# Mutating a nanobody against a head-tail adaptor protein

The target is the head-tail adaptor protein from Bradyrhizobium.

Target sequence: MSAKVRRVATVNSGRGLRWPSKQPAEVLDFAIDWTARLEGDAIASSAFVVPPGVTAASSSRSARETVVWLAGGVDRGSYLVVNRITTTAGREMRQAVRIRIRARSRQ

Starting nanobody, numbered sequentially rather than by an antibody scheme: QLQLVESGGGLVQAGGSMRLSCAASGSISGYLMGWHRQAPGKQRELVAAIYLELTYYDDSVKGRFTISRDNTKNTVYLQMNSLKVEDTAVYYCARIGSNFDSTTYWGQGTQVTVSS

Every structure and outcome here is a computed prediction, unconfirmed by experiment.

## CDR2 and its neighbouring loops

Q: What does Tyr51→Phe + Leu54→Tyr do? Binder Tyr51 rests against target Val27, Thr55, Ala57 and Ala71, and binder Leu54 against target Ala25, Val27 and Ala71.

A: Predicted affinity increases greatly, and this mutant becomes the incumbent, the design on which further mutations are made. Both positions keep their partners, and Tyr54 adds target Gly72. Binder Leu32 now reaches target Val27, while binder Thr55 forms backbone hydrogen bonds with target Ala25 and Val27. The two rings probably fit this nonpolar patch better, though neither mutation can be credited alone.

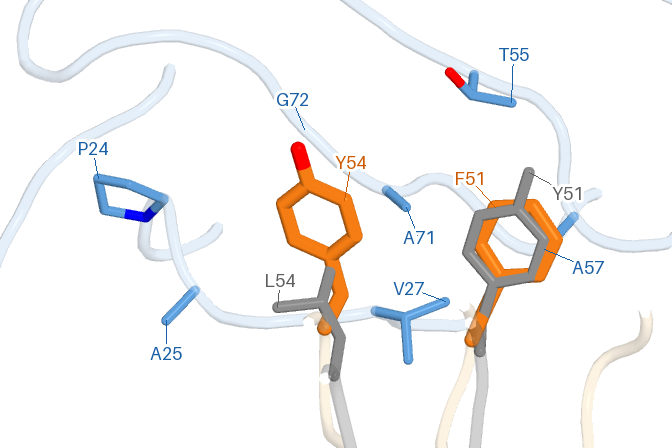
Tyr51→Phe + Leu54→Tyr, with old side chains gray, new ones orange, and target residues, including Ala25, Val27 and Ala71, blue. These views use one predicted model apiece and draw its polar contacts as dashes; the text follows the consensus of the predictions, so the two can differ.

Q: Binder Leu32, in CDR1, touches target Val27 and Trp69. How does Leu32→Gln fare?

A: It comes out far behind in the prediction. The nanobody docks differently, with Gln32 against target Pro51, Tyr79 and Leu80 and hydrogen-bonded to the backbone of Ser78 and Leu80. A polar amide probably suits the original hydrophobic site poorly, so Leu32 stays.

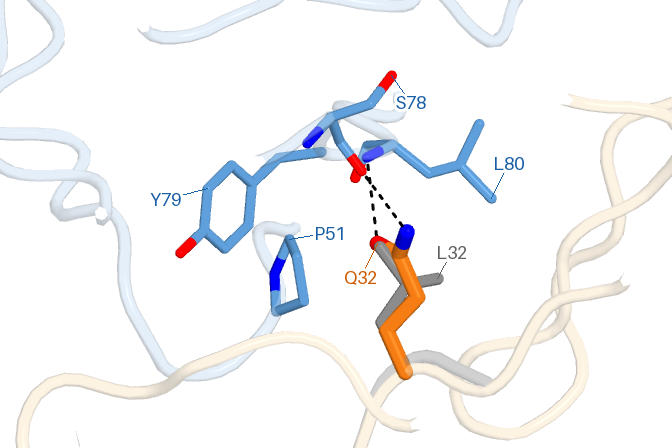
Leu32→Gln near target Pro51, Ser78, Tyr79 and Leu80, with the old binder laid onto the new pose.

Q: What follows from Ser98→Arg, at a CDR3 residue that only grazes target Ala57 and Ser58?

A: The mutation is predicted to be tolerated, with essentially no change, and is not carried forward. Binder Arg98 and Leu32 both gain contact with target Ser58, a reminder that added contacts need not improve a design.

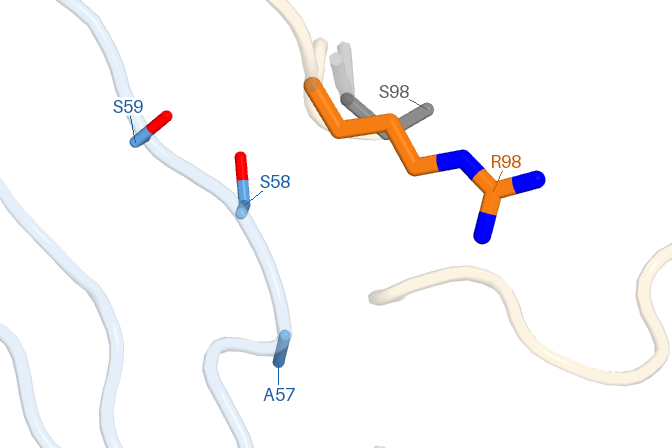
Ser98→Arg beside target Ala57, Ser58 and Ser59.

## The patch around target Val27

Q: Binder Phe51 covers target Val27, Thr55, Ala57 and Ala71. What happens with Phe51→Pro?

A: Predicted affinity decreases sharply, and the model finds no reliable arrangement of the complex. Proline lacks the reach of a phenyl ring and may also distort the start of CDR2.

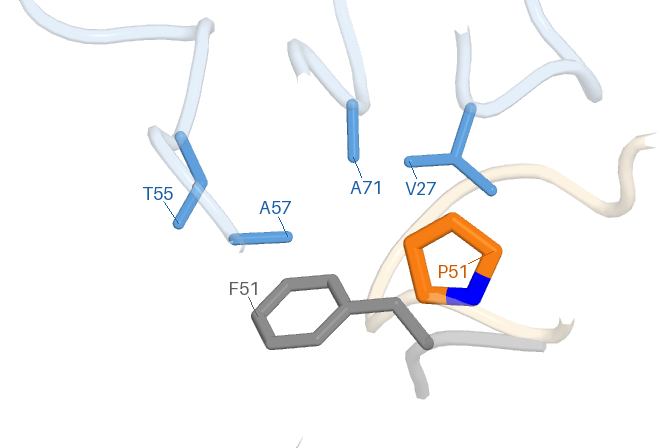
Phe51→Pro overlaid on the incumbent's pose, by target Val27, Thr55, Ala57 and Ala71.

Q: Binder Tyr54 meets target Ala25, Val27, Ala71 and Gly72, while binder Tyr56 meets target Val27, Leu28 and Trp69. What about Tyr54→Trp + Tyr56→Leu?

A: The pair is predicted to be severely damaging. With the docking uncertain, no new contacts can be assigned. Tryptophan may be too bulky, or leucine may cover too little surface; the two effects cannot be separated.

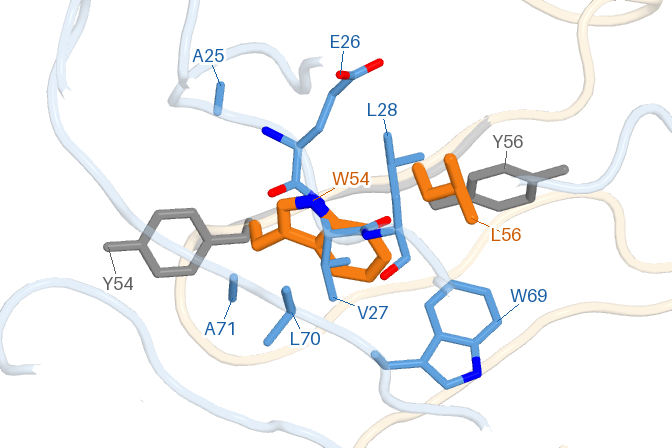
Tyr54→Trp + Tyr56→Leu overlaid on the incumbent's pose, by target Ala25, Val27, Leu28 and Trp69.

Q: Phe51→Asn puts an amide where the binder's ring meets target Val27, Thr55, Ala57 and Ala71. What is the result?

A: Predicted affinity is much lower, and the nanobody cannot be placed with confidence. Burying an amide costs its hydrogen bonds to water, which this methyl-rich surface probably cannot repay.

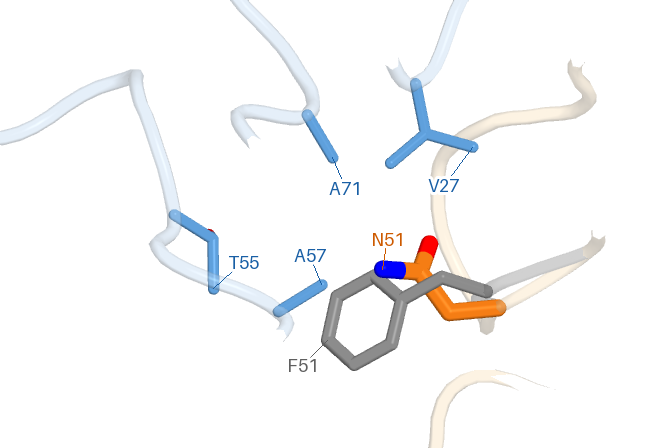
Phe51→Asn overlaid on the incumbent's pose, facing target Val27, Thr55, Ala57 and Ala71.

Q: Binder Tyr56 lies against target Val27, Leu28 and Trp69, and binder Asn99 hydrogen-bonds to target Ser59. How does Tyr56→Arg + Asn99→Asp compare?

A: This mutant comes out far behind in the prediction. Asp99 keeps the hydrogen bond. Arg56 keeps tyrosine's partners and adds a salt bridge to target Asp29, but sits close to target Arg7. Repulsion and loss of the ring may outweigh the bridge, although Asp99 could also contribute.

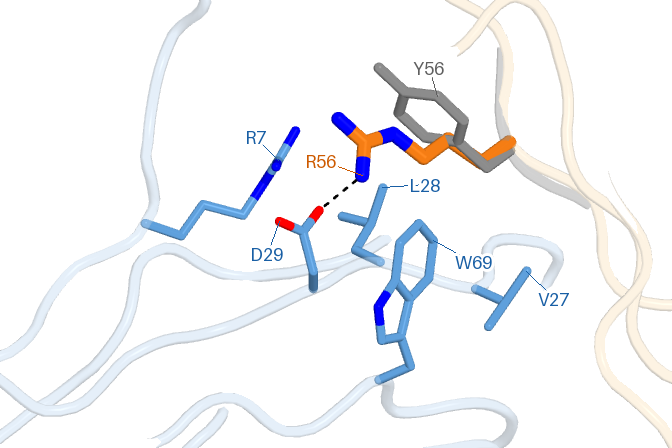
Tyr56→Arg among target Arg7, Val27, Leu28, Asp29 and Trp69.

Q: Binder Ala49 just brushes target Val27, and binder Thr55 pairs its backbone with target Ala25 and Val27. What does Ala49→Ile + Thr55→Phe do?

A: Predicted affinity decreases. Phe55 preserves the backbone pairing, and Ile49 contacts target Val27 and Trp69, but binder Tyr56 loses Trp69. Isoleucine may be competing with its neighbour for space, though an effect of Phe55 cannot be excluded.

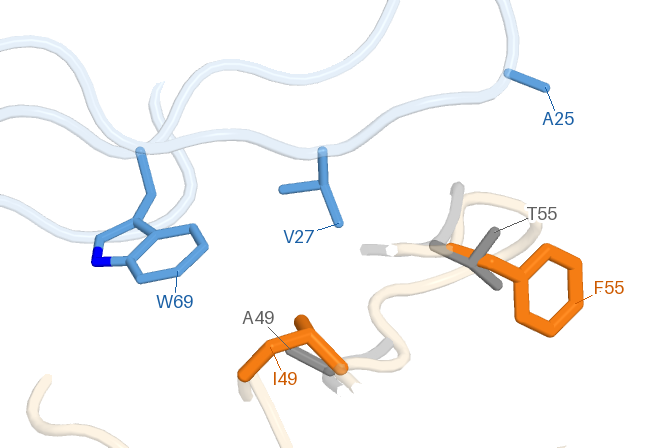
Ala49→Ile + Thr55→Phe beside target Ala25, Val27 and Trp69.

Q: The binder's Tyr54 and Tyr56 share target Val27, with the first extending to Gly72 and the second to Trp69. What comes of Tyr54→Leu + Tyr56→Phe?

A: Predicted affinity is far lower, and no dependable complex emerges. Leucine restores the starting residue at 54, perhaps undoing part of the earlier gain. Phenylalanine removes only a hydroxyl at 56, and this pair cannot show whether that matters.

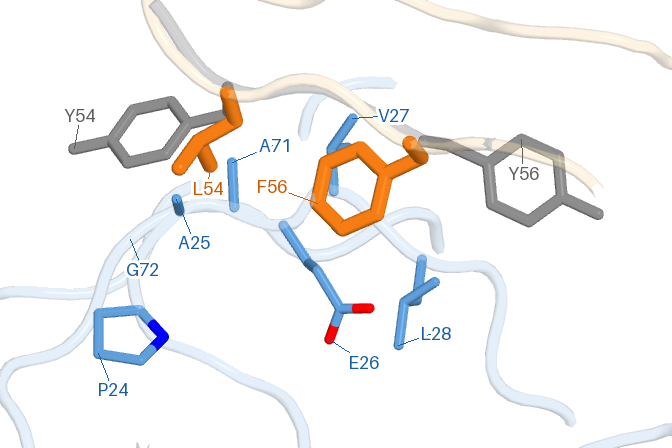
Tyr54→Leu + Tyr56→Phe overlaid on the incumbent's pose, by target Ala25, Val27, Leu28 and Gly72.

## Around target Ser58 and Trp69

Q: Binder Ile96 lightly touches target Ser58, to which binder Gly97 makes a backbone hydrogen bond. How does Ile96→Glu + Gly97→Asp fare?

A: The mutations are predicted to be strongly damaging, and the binding geometry is left unresolved. Two adjacent acids may be costly to draw out of water, and replacing glycine may strain the loop.

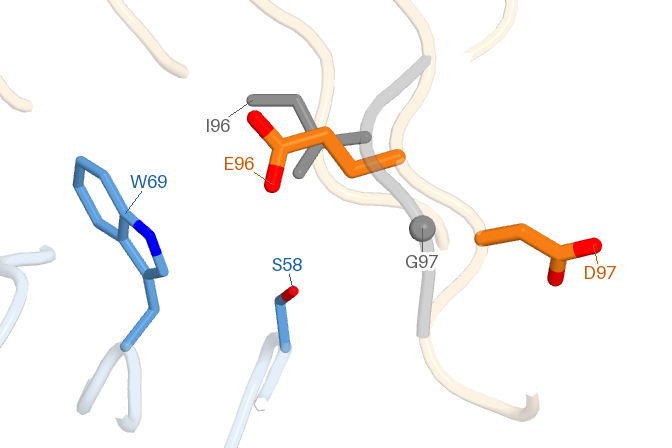
Ile96→Glu + Gly97→Asp overlaid on the incumbent's pose, near target Ser58 and Trp69.

Q: Binder Leu32 contacts target Val27 and Trp69, while binder Asp58 forms a salt bridge with target Lys4. What happens with Leu32→Pro + Asp58→Leu?

A: Predicted affinity decreases steeply, with no trustworthy placement of the nanobody. Proline may disturb CDR1 and its hydrophobic contacts, and leucine cannot form a salt bridge. Either could account for the loss.

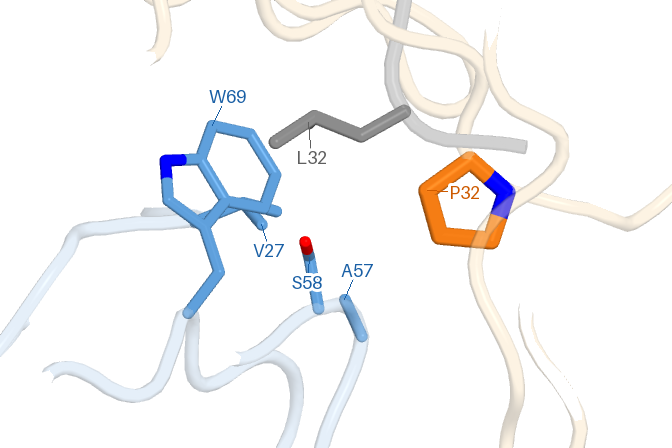
Leu32→Pro near target Val27, Ala57, Ser58 and Trp69.

Q: Leu32→Asp + Gly97→Gln changes the binder's leucine at target Val27 and Trp69 and its glycine bonded to target Ser58. Where does this mutant land?

A: It comes out far behind in the prediction, and its contacts cannot be read reliably. A charge at this hydrophobic site is probably unfavourable, in line with the glutamine result at 32, but losing Gly97 may add to the cost.

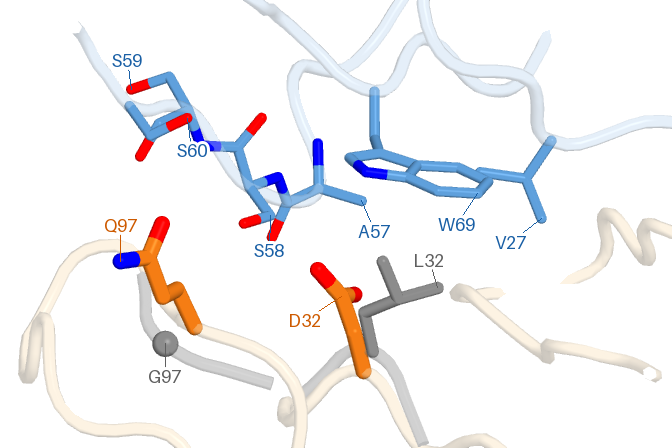
Leu32→Asp + Gly97→Gln overlaid on the incumbent's pose, by target Val27, Ser58 and Trp69.

## The CDR2 face over target Val27 and Ala71

Q: Binder Tyr54 spans target Ala25, Val27, Ala71 and Gly72. What is the effect of Tyr54→Val alone?

A: Predicted affinity is much lower, and the model settles on no convincing pose. Valine is nonpolar but short and branched near the backbone, which suggests that this position needs reach and a suitable shape.

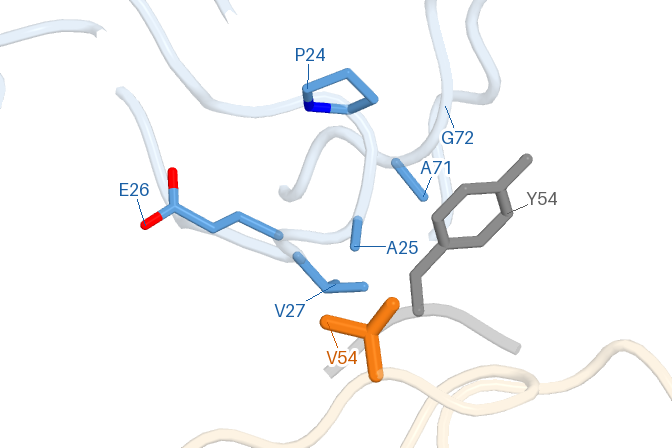
Tyr54→Val beside target Ala25, Val27, Ala71 and Gly72.

Q: What does Phe51→Arg do to the binder's contact with target Val27, Thr55, Ala57 and Ala71?

A: It is predicted to be highly damaging, leaving the docking in doubt. Arginine has ample length but brings a charge to an uncharged patch. Like proline and asparagine, it probably cannot replace a broad nonpolar ring.

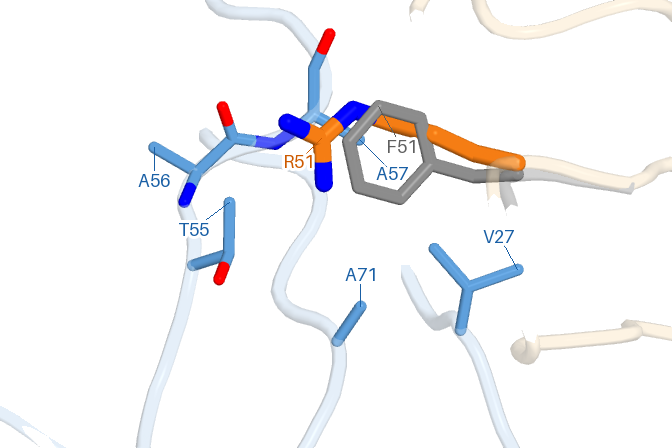
Phe51→Arg overlaid on the incumbent's pose, by target Val27, Thr55, Ala57 and Ala71.

Q: Binder Ala49 makes only marginal contact with target Val27. How does Ala49→Trp compare?

A: Predicted affinity decreases greatly, and no well-defined complex results. The indole probably needs more room than exists here; a lightly touching residue does not necessarily border a large cavity.

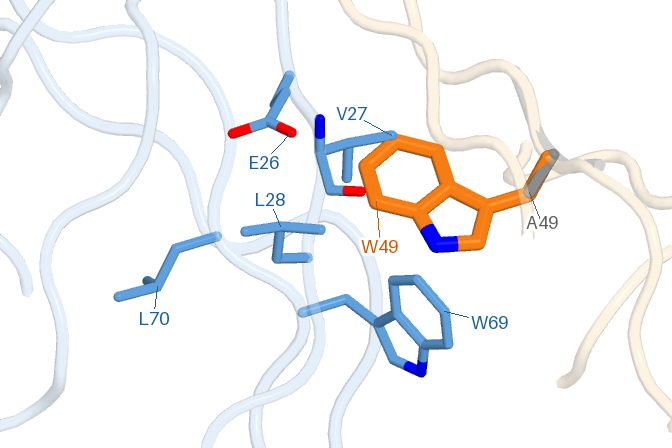
Ala49→Trp overlaid on the incumbent's pose, near target Val27, Leu28 and Trp69.

Q: Binder Phe51 sits on target Val27, Thr55, Ala57 and Ala71, and binder Gly97 bonds to target Ser58. What about Phe51→Ile + Gly97→Val?

A: In the prediction, the mutant comes out far behind. Val97 retains the backbone hydrogen bond, while Ile51 keeps target Val27 and Ala57 but loses Thr55 and Ala71. Reduced coverage is a likely cause, although valine may also strain CDR3.

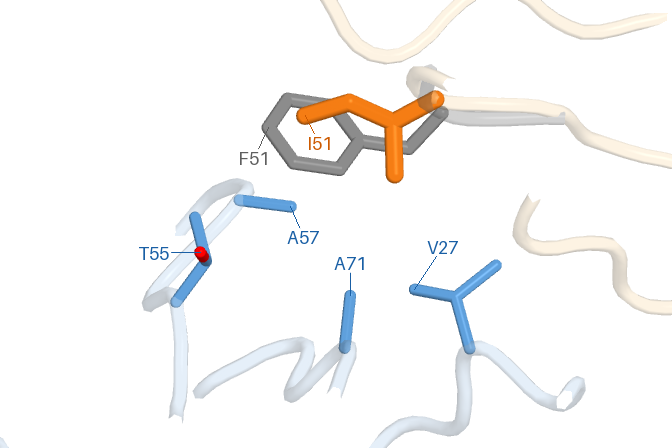
Phe51→Ile facing target Val27, Thr55, Ala57 and Ala71.

Q: Binder Ala49 skims target Val27, and binder Tyr54 covers target Ala25, Val27, Ala71 and Gly72. What follows from Ala49→Val + Tyr54→His?

A: Predicted affinity is far lower. His54 gains a hydrogen bond to the backbone of target Pro24 but gives up Gly72. Val49 reaches target Trp69, while binder Tyr56 loses both Val27 and Trp69. This echoes the Ile49 mutant and suggests crowding, possibly compounded by histidine's smaller ring.

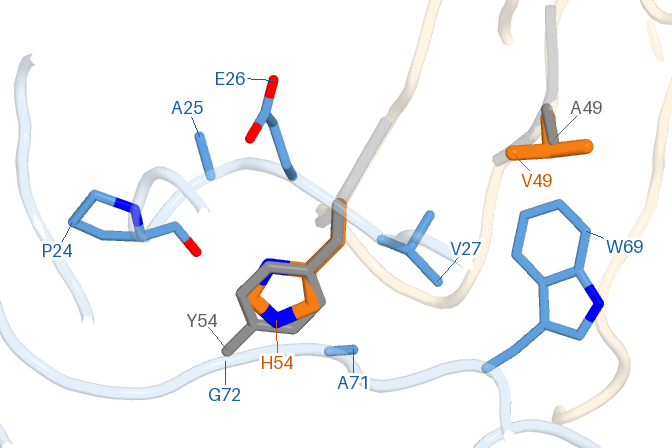
Ala49→Val + Tyr54→His among target Pro24, Val27, Trp69 and Gly72.

Q: Binder Tyr56 leans on target Val27, Leu28 and Trp69. What does Tyr56→Ile do by itself?

A: The mutation is predicted to be very damaging, and the nanobody's position becomes uncertain. A branched aliphatic side chain probably cannot reproduce the fit of tyrosine's long, flat ring.

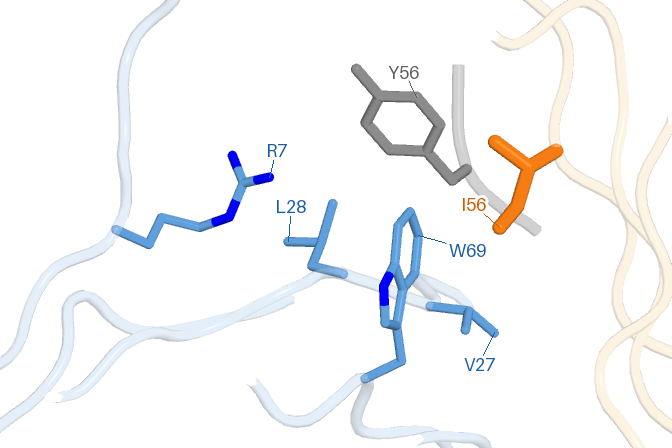
Tyr56→Ile near target Arg7, Val27, Leu28 and Trp69.

## The base of CDR3

Q: The incumbent still carries only Tyr51→Phe + Leu54→Tyr, and its Ile96 hardly reaches target Ser58. What happens with Ile96→Pro?

A: Predicted affinity increases, and this mutant becomes the incumbent. Pro96 rests against target Met1 and binder Leu32 gains target Ser58, while binder Asn99 loses its hydrogen bond to target Ser59. Proline may hold CDR3 in a useful shape while offering methionine a nonpolar surface.

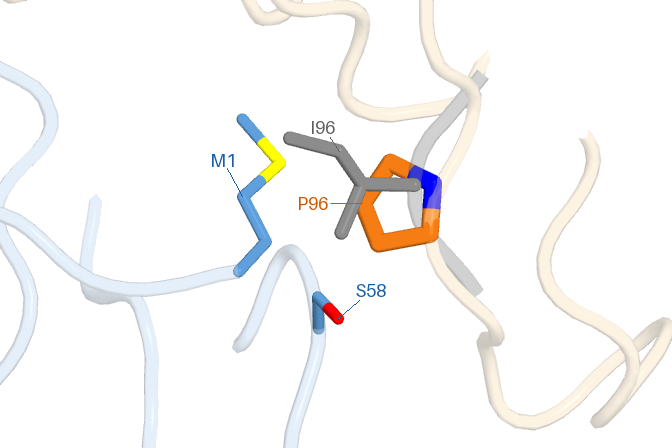
Ile96→Pro beside target Met1 and Ser58.

## The whole interface

The best design overall carries Tyr51→Phe + Leu54→Tyr + Ile96→Pro. It comes out far ahead of the starting nanobody in the prediction, with a confidently modelled interface.

Final sequence: QLQLVESGGGLVQAGGSMRLSCAASGSISGYLMGWHRQAPGKQRELVAAIFLEYTYYDDSVKGRFTISRDNTKNTVYLQMNSLKVEDTAVYYCARPGSNFDSTTYWGQGTQVTVSS

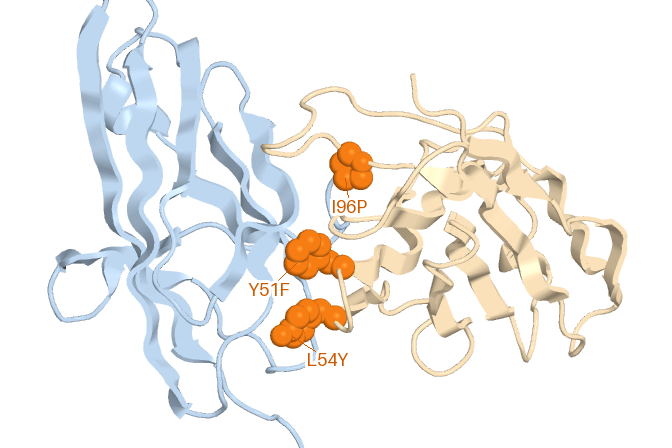
The final complex, with the target pale blue, the binder pale orange and side chains that differ from the start as orange spheres.

The predictions favor an aromatic CDR2 face around target Val27. Binder Phe51 extends over target Thr55, Ala57 and Ala71; Tyr54 over target Ala25, Ala71 and Gly72; and Tyr56 over target Ala3, Leu28 and Trp69. Binder Leu32 and Leu46 add hydrophobic contact with target Met1 and Trp69, and proline is favored at binder position 96, also against Met1.

The modelled polar contacts come largely from the binder's backbone, with Thr55 bonding to target Ala25 and Val27, and Gly97 to target Ser58. Binder Glu45 adds a salt bridge to target Lys4, and position 98 appears able to take either serine or arginine.

The predictions also favor keeping binder Ala49 small. They argue against nonaromatic replacements at 51, 54 and 56, polar residues at 32, and paired acids at 96 and 97. A new hydrogen bond or salt bridge is not expected to help when it comes at the expense of the aromatic and hydrophobic packing.